The nanobody in this story sits against a largely helical face of its target, a rubrerythrin diiron-binding domain-containing protein from Planctomycetota. The surface mixes greasy side chains with acidic and basic ones, so a partner has to match both shape and charge.

The target sequence: MLSVADILEAVIEKEKGSARVYETAIDKVRDPASRTMLEQIVGDERAYLKMLEELKTTGLVNFCPLKVEDPKIPEPVEFRDITESSMVGDVLTFSAQRERLAAYAYSAVACDVSDPVVRRLFEFLSQEKLKHRHHIEDLYNELVYTED

The starting nanobody: QVQLVESGGGVVQTGDSLMLSCTVSGHTSSFYTSGWFRQTPRKQREFVAAIDSSGDYMIYGNSVKGRFTVSRDNAKNMVYLRMNSLKPEDTAVYFCAVGNRFPFPHISADLYDYWGQGTQVTVSS

The predicted pose of the binder on its target:
Amino acid sequence: MLSVADILEAVIEKEKGSARVYETAIDKVRDPASRTMLEQIVGDERAYLKMLEELKTTGLVNFCPLKVEDPKIPEPVEFRDITESSMVGDVLTFSAQRERLAAYAYSAVACDVSDPVVRRLFEFLSQEKLKHRHHIEDLYNELVYTED
Amino acid sequence: QVQLVESGGGVVQTGDSLMLSCTVSGHTSSFYTSGWFRQTPRKQREFVAAIDSSGDYMIYGNSVKGRFTVSRDNAKNMVYLRMNSLKPEDTAVYFCAVGNRFPFPHISADLYDYWGQGTQVTVSS
């Protein structure tokens, strides 16, 4: 049995990882519009982290133990390590997969949680991850067409 | 062009009640959140209270919990702060703020995008 606090810690760590991946992608993209989009996504990730840390400390949500088993938030799909030398297409592909998996995981938590504030939080986070995945896919497609 | 105007401030005595109002105008999302903050000349802005767009979820700063109530009237685009049992330490400029990034109320001032000019509340001994 995991508490809501344990789940929030797992979410915080996953969002920190996403922020680092997007920061790496920004260093590889030269197009100003694409850089602006990635910077907005990084800004979103930092805002999510601040909001999540506040939820841990403010008592806005009831941190009672969940009545469901571990929701098994998936670990990241194993890809080659993302480094400063990684190609931008690989970074964007990895990022899109992480966003997709996060969206499904957050949706699953929302379905299993009875607390309406926690449910609303995870529904929101799932929607935001799908939005980010869509933006990343658009950027990837733009880069592929440009390289033709 | 969201604009916020606070009103209802003034000078009152210890133990009095006062209600502040915030008029929200311009293009606003139906999902915005509102917060109240206060500031004295020598301190950073202090969180007072916040409410979500539906009016169902409220949070309060520890120093005002049980004494202050935040509420809203979406039909009038108004947000309210009722302050009961006022103390001299409640003396401050009170600011209304609105944010459209998250559907939840927040403590951190930098998560709010639009701010009013503030209204002075002075509580005499």

Residues are numbered sequentially along each chain, not by an antibody scheme. All structures and binding outcomes here are computed, not measured.

At the start, the binder's CDR3 loop makes most of the contacts. Its Phe102 and Phe104 cover a patch that includes the target's Met51, Leu121 and Phe124, while its Arg101 and Asp110 form salt bridges with the target's Asp44 and Lys50, respectively. From CDR2, Asp52 pairs with the target's Arg120. Each round changes the current lead, the best design so far, and is compared with it.

## Round 1: Positions 108 and 110

S108N with D110E is predicted to impair binding. In the starting design, the binder's Ser108 hydrogen-bonds to the target's Glu54, and Asp110 pairs with the target's Lys50. Both replacements are larger and may crowd this polar edge, but the variant has no reliable docked structure to confirm that. The starting design stays.

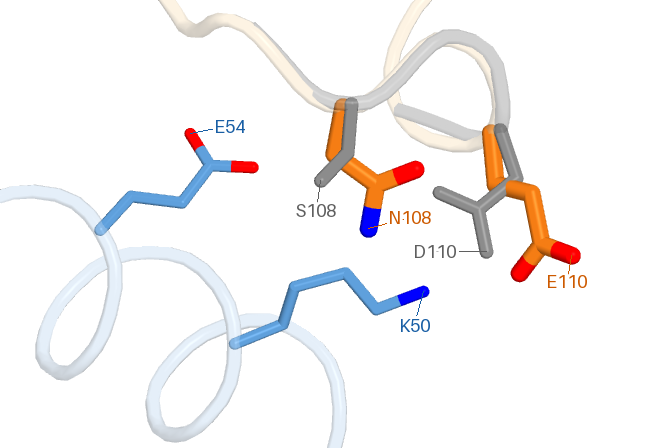
S108N and D110E laid onto the earlier pose near the target's Lys50 and Glu54, with old side chains gray, new ones orange and target residues blue. Only one of the repeated predictions is pictured each time, with dashes for its possible hydrogen bonds; the text follows the consensus of the predictions, so the two can differ.

## Round 2: Positions 103 and 110

Pairing P103S with D110E is predicted to improve binding greatly. The binder's Pro103 packs on the target's Phe124 and hydrogen-bonds through its backbone to the target's Arg120. Serine gives up that packing, keeps the backbone bond and adds another to Arg120 from its hydroxyl. Glu110 preserves the salt bridge to the target's Lys50.

Elsewhere, the binder's Phe47, Ile59 and Asn62 meet the target's loop at Leu60 and Val61, while CDR3 loses backbone bonds to the target's Glu54. Serine's new bond is a plausible contributor, though neither change is tested alone. Both enter the current lead.

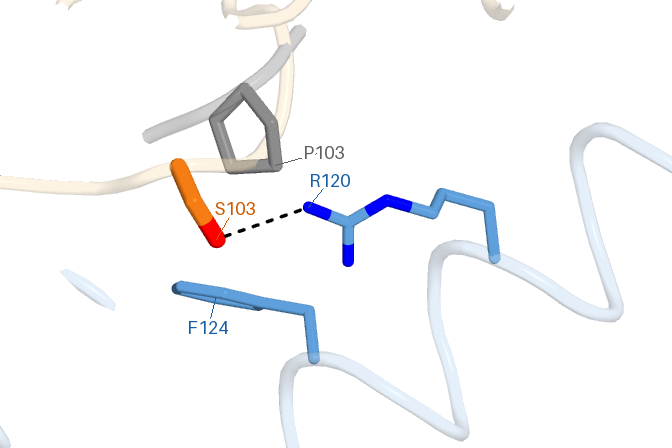
P103S beside the target's Arg120 and Phe124.

## Round 3: Positions 101 and 108

R101F and S108Y together are expected to reduce affinity sharply, and no dependable pose emerges. The binder's Arg101 pairs with the target's Asp44 and hydrogen-bonds to the backbone of its Gly43; a phenylalanine side chain can do neither. Tyrosine also brings a large ring where Ser108 only grazes the target's Lys50 and Glu54.

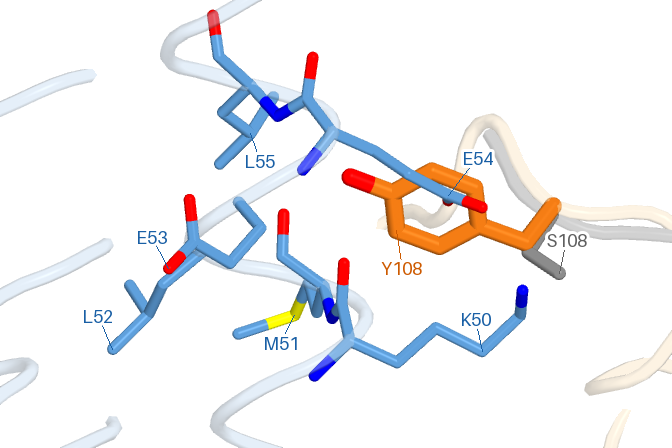
S108Y laid onto the earlier pose, near the target's Lys50, Met51 and Glu54.

## Round 4: Positions 57, 103, 104 and 107

The set Y57G, S103R, F104Y and I107T is predicted to impair binding severely, leaving the docking uncertain. Glycine removes a ring that rests on the target's Pro116 and Arg120, and Arg103 brings positive charge toward that same arginine. The other changes put hydroxyls on binder residues that touch nonpolar surface, including the target's Leu121 and Leu60. Any of these could contribute.

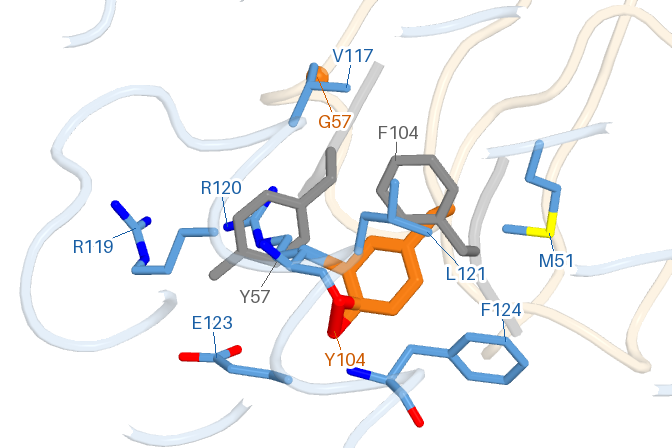
F104Y and Y57G around the target's Met51, Val117, Arg120 and Leu121.

## Round 5: Positions 52 and 107

A steep drop in affinity is expected from D52M plus I107F, which cannot be placed with confidence. Methionine lacks the charge that pairs the binder's Asp52 with the target's Arg120. Phenylalanine keeps position 107 hydrophobic, but its flat ring may fit poorly where isoleucine meets the target's Glu54, Thr58 and Leu60.

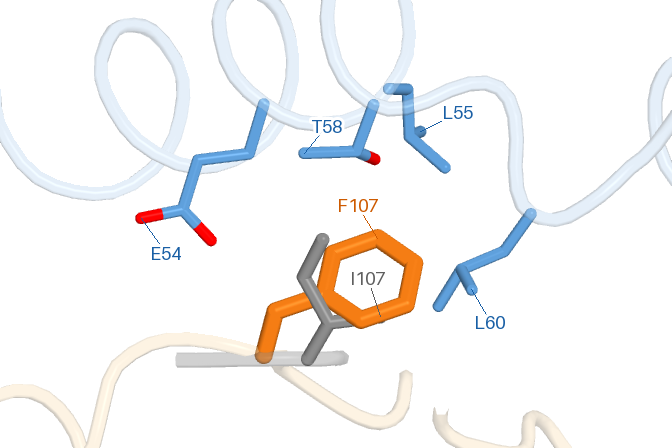
I107F among the target's Glu54, Leu55, Thr58 and Leu60.

## Round 6: Positions 52 and 111

D52N with L111I is predicted to impair binding heavily, with no trustworthy pose. Asparagine has nearly the shape of aspartate but cannot form its salt bridge to the target's Arg120. Isoleucine moves a branch closer to the backbone where the binder's Leu111 rests on the target's Ala47. Alongside round 5, this suggests that charge matters at 52, though each test includes a second change.

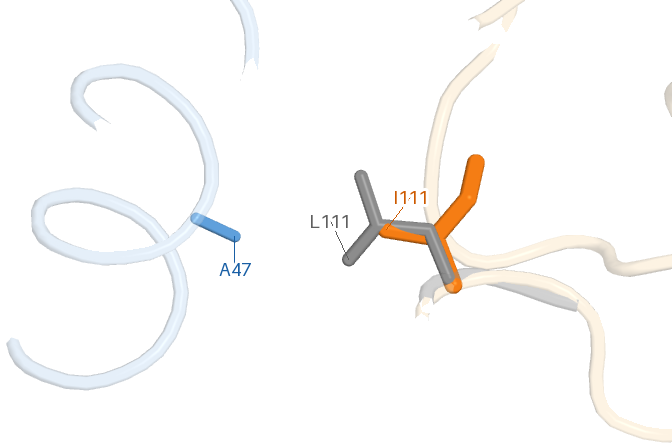
L111I laid onto the earlier pose next to the target's Ala47.

## Round 7: Positions 104 and 111

Combining F104V and L111W is expected to reduce affinity substantially, and the binding mode is unresolved. The binder's Phe104 spans the target's Met51, Val117, Arg120, Leu121 and Phe124, an area valine is probably too small to cover. Tryptophan, meanwhile, may be too bulky for leucine's place against the target's Ala47.

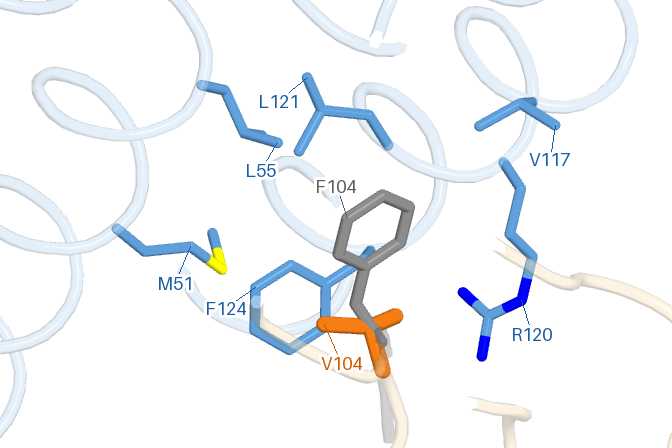
F104V laid onto the earlier pose, facing the target's Met51, Arg120, Leu121 and Phe124.

## Round 8: Positions 99, 106, 109 and 113

G99P, H106F, A109P and D113N are together predicted to improve binding. The binder's His106 merely brushes the target's Met51, whereas Phe106 packs against it, a good match between nonpolar groups. The other changed positions have no steady target contact before or after, although the prolines might stiffen CDR3.

The binder's Arg101 also settles against the target's Gln40, and Ser108 and Leu111 against its Lys50, while Ile107 leaves the target's Glu54 and Thr58. The credit cannot be divided, and the whole set joins the current lead.

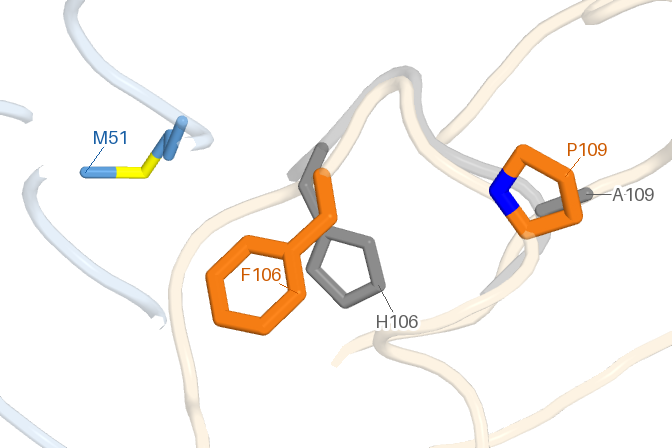
H106F and A109P, shown with the target's Met51.

## Round 9: Positions 53 and 102

Affinity is expected to be enhanced by S53D with F102Y. The binder's Ser53 hardly reaches the target's Arg120, but Asp53 forms a salt bridge with it, alongside Asp52. Tyr102 keeps phenylalanine's packing on the target's Asp44, Ala47 and Phe124, loses that on Tyr48, and adds a hydrogen bond to Asp44. Each change supplies a polar partner for a charged target residue, which may explain the gain. Both carry forward.

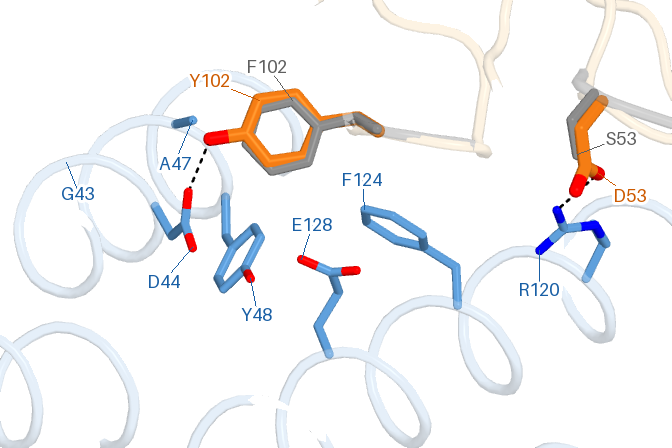
F102Y and S53D with the target's Asp44, Ala47, Arg120 and Phe124.

## Round 10: Positions 102, 104, 108 and 110

Y102D, F104L, S108T and E110P are predicted to impair binding badly, and the complex has no clear arrangement. Asp102 replaces a ring that hydrogen-bonds to the target's Asp44 with a charge likely to repel it. Leucine shrinks the central hydrophobic contact, while threonine's branch and proline's rigidity may disturb the stretch of binder lying on the target's Lys50.

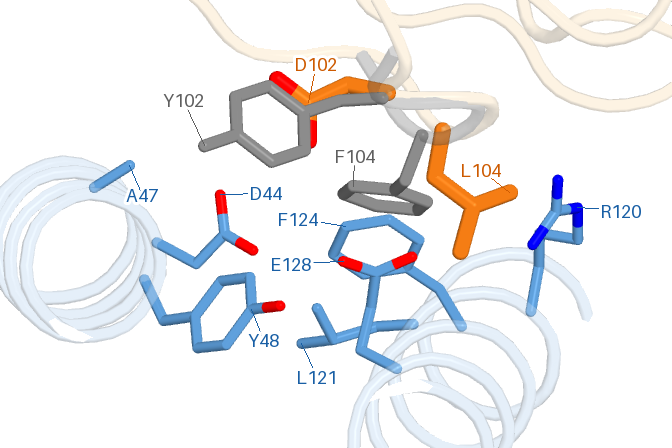
Y102D and F104L laid onto the earlier pose, near the target's Asp44, Arg120 and Phe124.

## Round 11: Positions 102, 103, 104 and 108

With Y102S, S103N, F104S and S108A, affinity is expected to be greatly reduced, and no convincing pose is found. The serines remove both rings that flank position 103 and press on the target's Phe124, probably leaving much of the greasy patch uncovered. The other changes replace small hydroxyl side chains beside the target's Arg120 and Lys50.

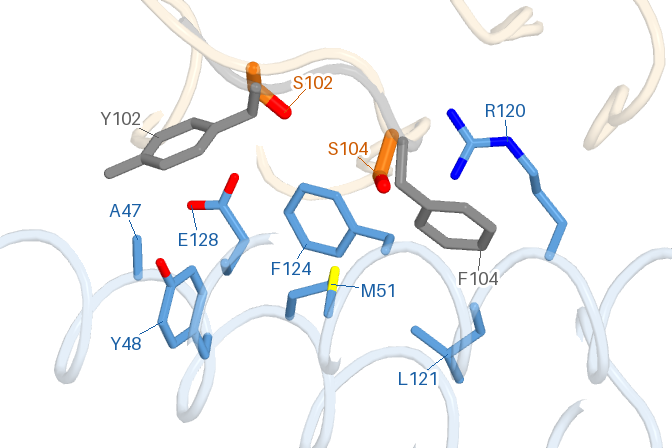
F104S and Y102S laid onto the earlier pose, over the target's Ala47, Met51, Leu121 and Phe124.

## Round 12: Positions 102 and 103

Y102F plus S103D is predicted to impair binding strongly, with the docking left in doubt. Phenylalanine gives up the hydroxyl that bonds to the target's Asp44, though earlier leads dock without it. Aspartate might seem a natural partner for the target's Arg120, but the binder's Asp52 and Asp53 already engage that residue. More acid could crowd them or fail to match serine's geometry.

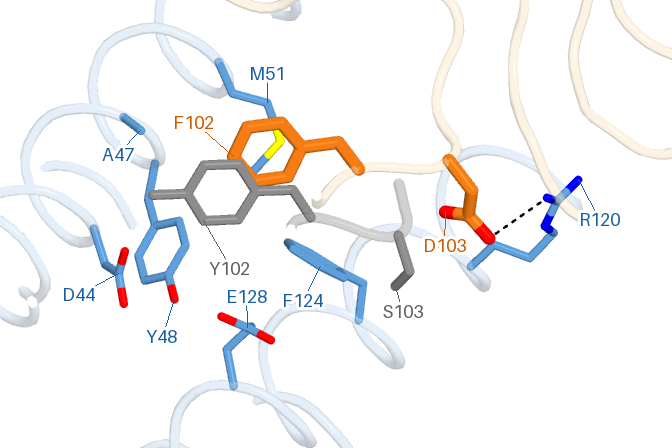
Y102F and S103D near the target's Asp44, Arg120 and Phe124.

## Round 13: Positions 103 and 104

The pair S103T and F104L is expected to reduce affinity markedly. Thr103 keeps the backbone bond to the target's Arg120 but lacks serine's side-chain bond. Leu104 still touches the target's Arg120 and Leu121, but no longer its Met51 or Phe124.

The binder shifts, and its Phe47 and Tyr57 lose their packing. Its Arg101 gains a salt bridge with the target's Glu128 but also approaches the like-charged Lys131. Even similar side chains seem unable to maintain the fit at this central spot.

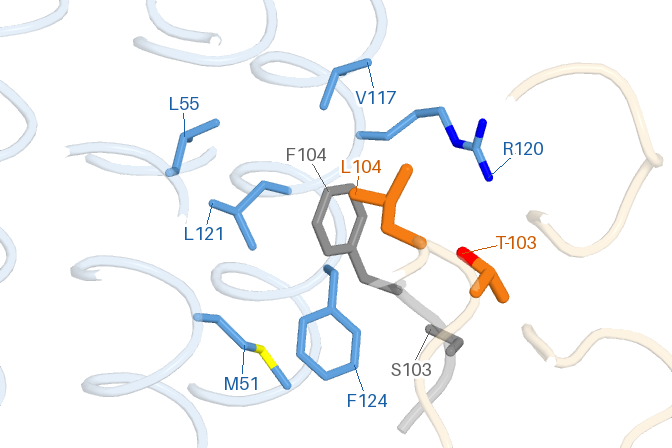
F104L and S103T against the target's Met51, Arg120, Leu121 and Phe124.

## Round 14: Positions 52, 53, 108 and 110

Binding is predicted to be seriously impaired by D52Q, D53E, S108Y and E110Q, which yield no credible pose. Of the binder's aspartates on the target's Arg120, one loses its charge and the other grows longer. Tyrosine again adds bulk at 108. Gln110 should ease the current lead's like-charge encounter with the target's Glu54, but also removes an acid beside the target's Lys50.

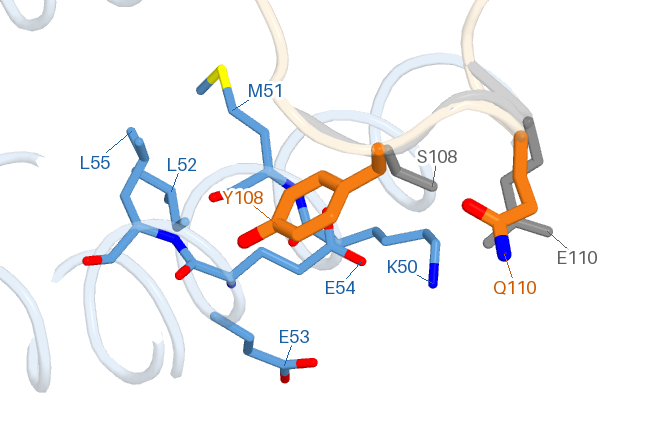
S108Y and E110Q laid onto the earlier pose, beside the target's Lys50 and Glu54.

## Round 15: Positions 102 and 106

Y102F and F106H are expected to reduce affinity by a wide margin, and the binder's placement becomes uncertain. The changes remove the hydroxyl bonded to the target's Asp44 and put a more polar ring against its Met51 and Phe124. Yet both restore residues present in earlier leads, so the contacts alone do not explain a loss this large. The effect may depend on the other changes adopted since.

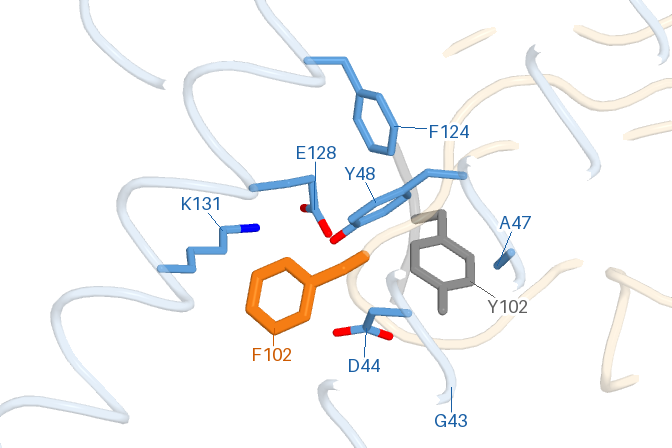
Y102F laid onto the earlier pose, near the target's Asp44, Ala47 and Phe124.

## Round 16: Positions 53, 57, 103 and 111

D53E, Y57N, S103N and L111Q are predicted to impair binding greatly. Glu53 keeps its charge but loses the salt bridge to the target's Arg120, suggesting that length matters too. Asn57 only skims the target's Pro116 and Arg120, where tyrosine packs, and Asn103 retains just the backbone bond to Arg120. Gln111 scarcely meets the target's Ala47 and loses leucine's contact with Lys50.

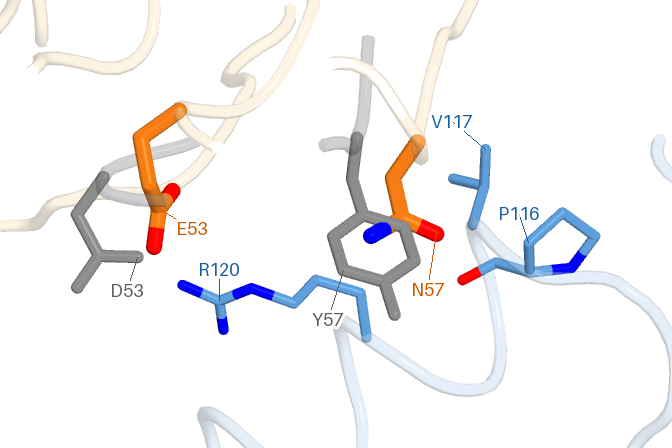
Y57N and D53E by the target's Pro116, Val117 and Arg120.

## Round 17: Positions 104 and 105

F104Q with P105L is expected to reduce affinity drastically, and no pose can be trusted. Glutamine puts a polar amide where the binder's ring lies on the target's Met51, Leu121 and Phe124. The binder's Pro105 has no steady target contact, but replacing it may loosen the loop that positions that ring.

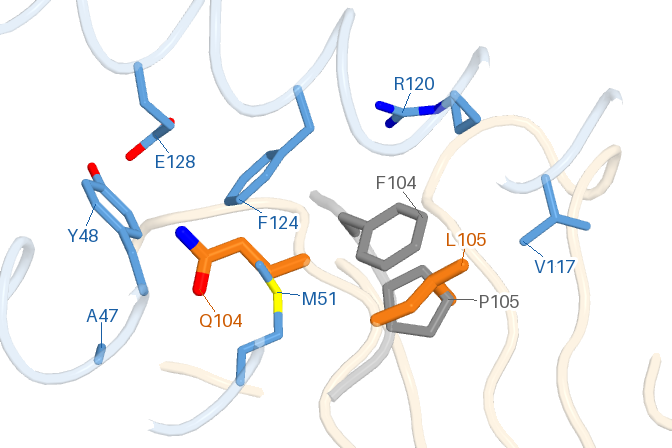
F104Q and P105L laid onto the earlier pose, near the target's Met51, Arg120 and Phe124.

## What this target wants

The best design overall comes from round 9 and carries S53D, G99P, F102Y, P103S, H106F, A109P, D110E and D113N. Its modelled interface is confident, and it is predicted to bind far better than the start.

The final sequence: QVQLVESGGGVVQTGDSLMLSCTVSGHTSSFYTSGWFRQTPRKQREFVAAIDDSGDYMIYGNSVKGRFTVSRDNAKNMVYLRMNSLKPEDTAVYFCAVPNRYSFPFISPELYNYWGQGTQVTVSS

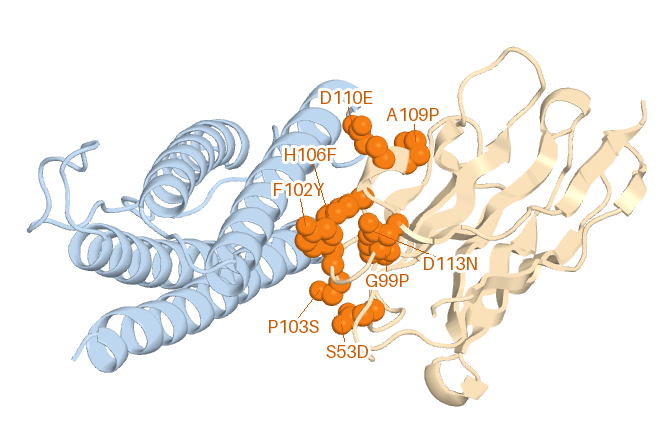
The final complex, with the target pale blue, the binder pale orange and side chains that differ from the start as orange spheres.

The predictions favor aromatic cover for the target's Met51 and Phe124, supplied by the binder's Phe104 and Phe106, with Tyr102 reaching from Phe124 to Asp44. Around the target's Arg120, they favor short acids at binder positions 52 and 53, a small hydroxyl at 103 and a ring at 57. At the edges, the binder's Arg101 pairs with the target's Asp44; its Ser108, Glu110 and Leu111 lie along the target's Lys50; and its Phe47, Ile59 and Ile107 give the target's Leu60 nonpolar company.

The predictions disfavor shrinking Phe104 or making it polar, neutralizing Asp52, lengthening Asp53, and enlarging Ser103 or Ser108. Because every round combines changes, these preferences are inferences. Together they point to a binder that covers the greasy center with rings and meets the surrounding charges with side chains of the appropriate reach.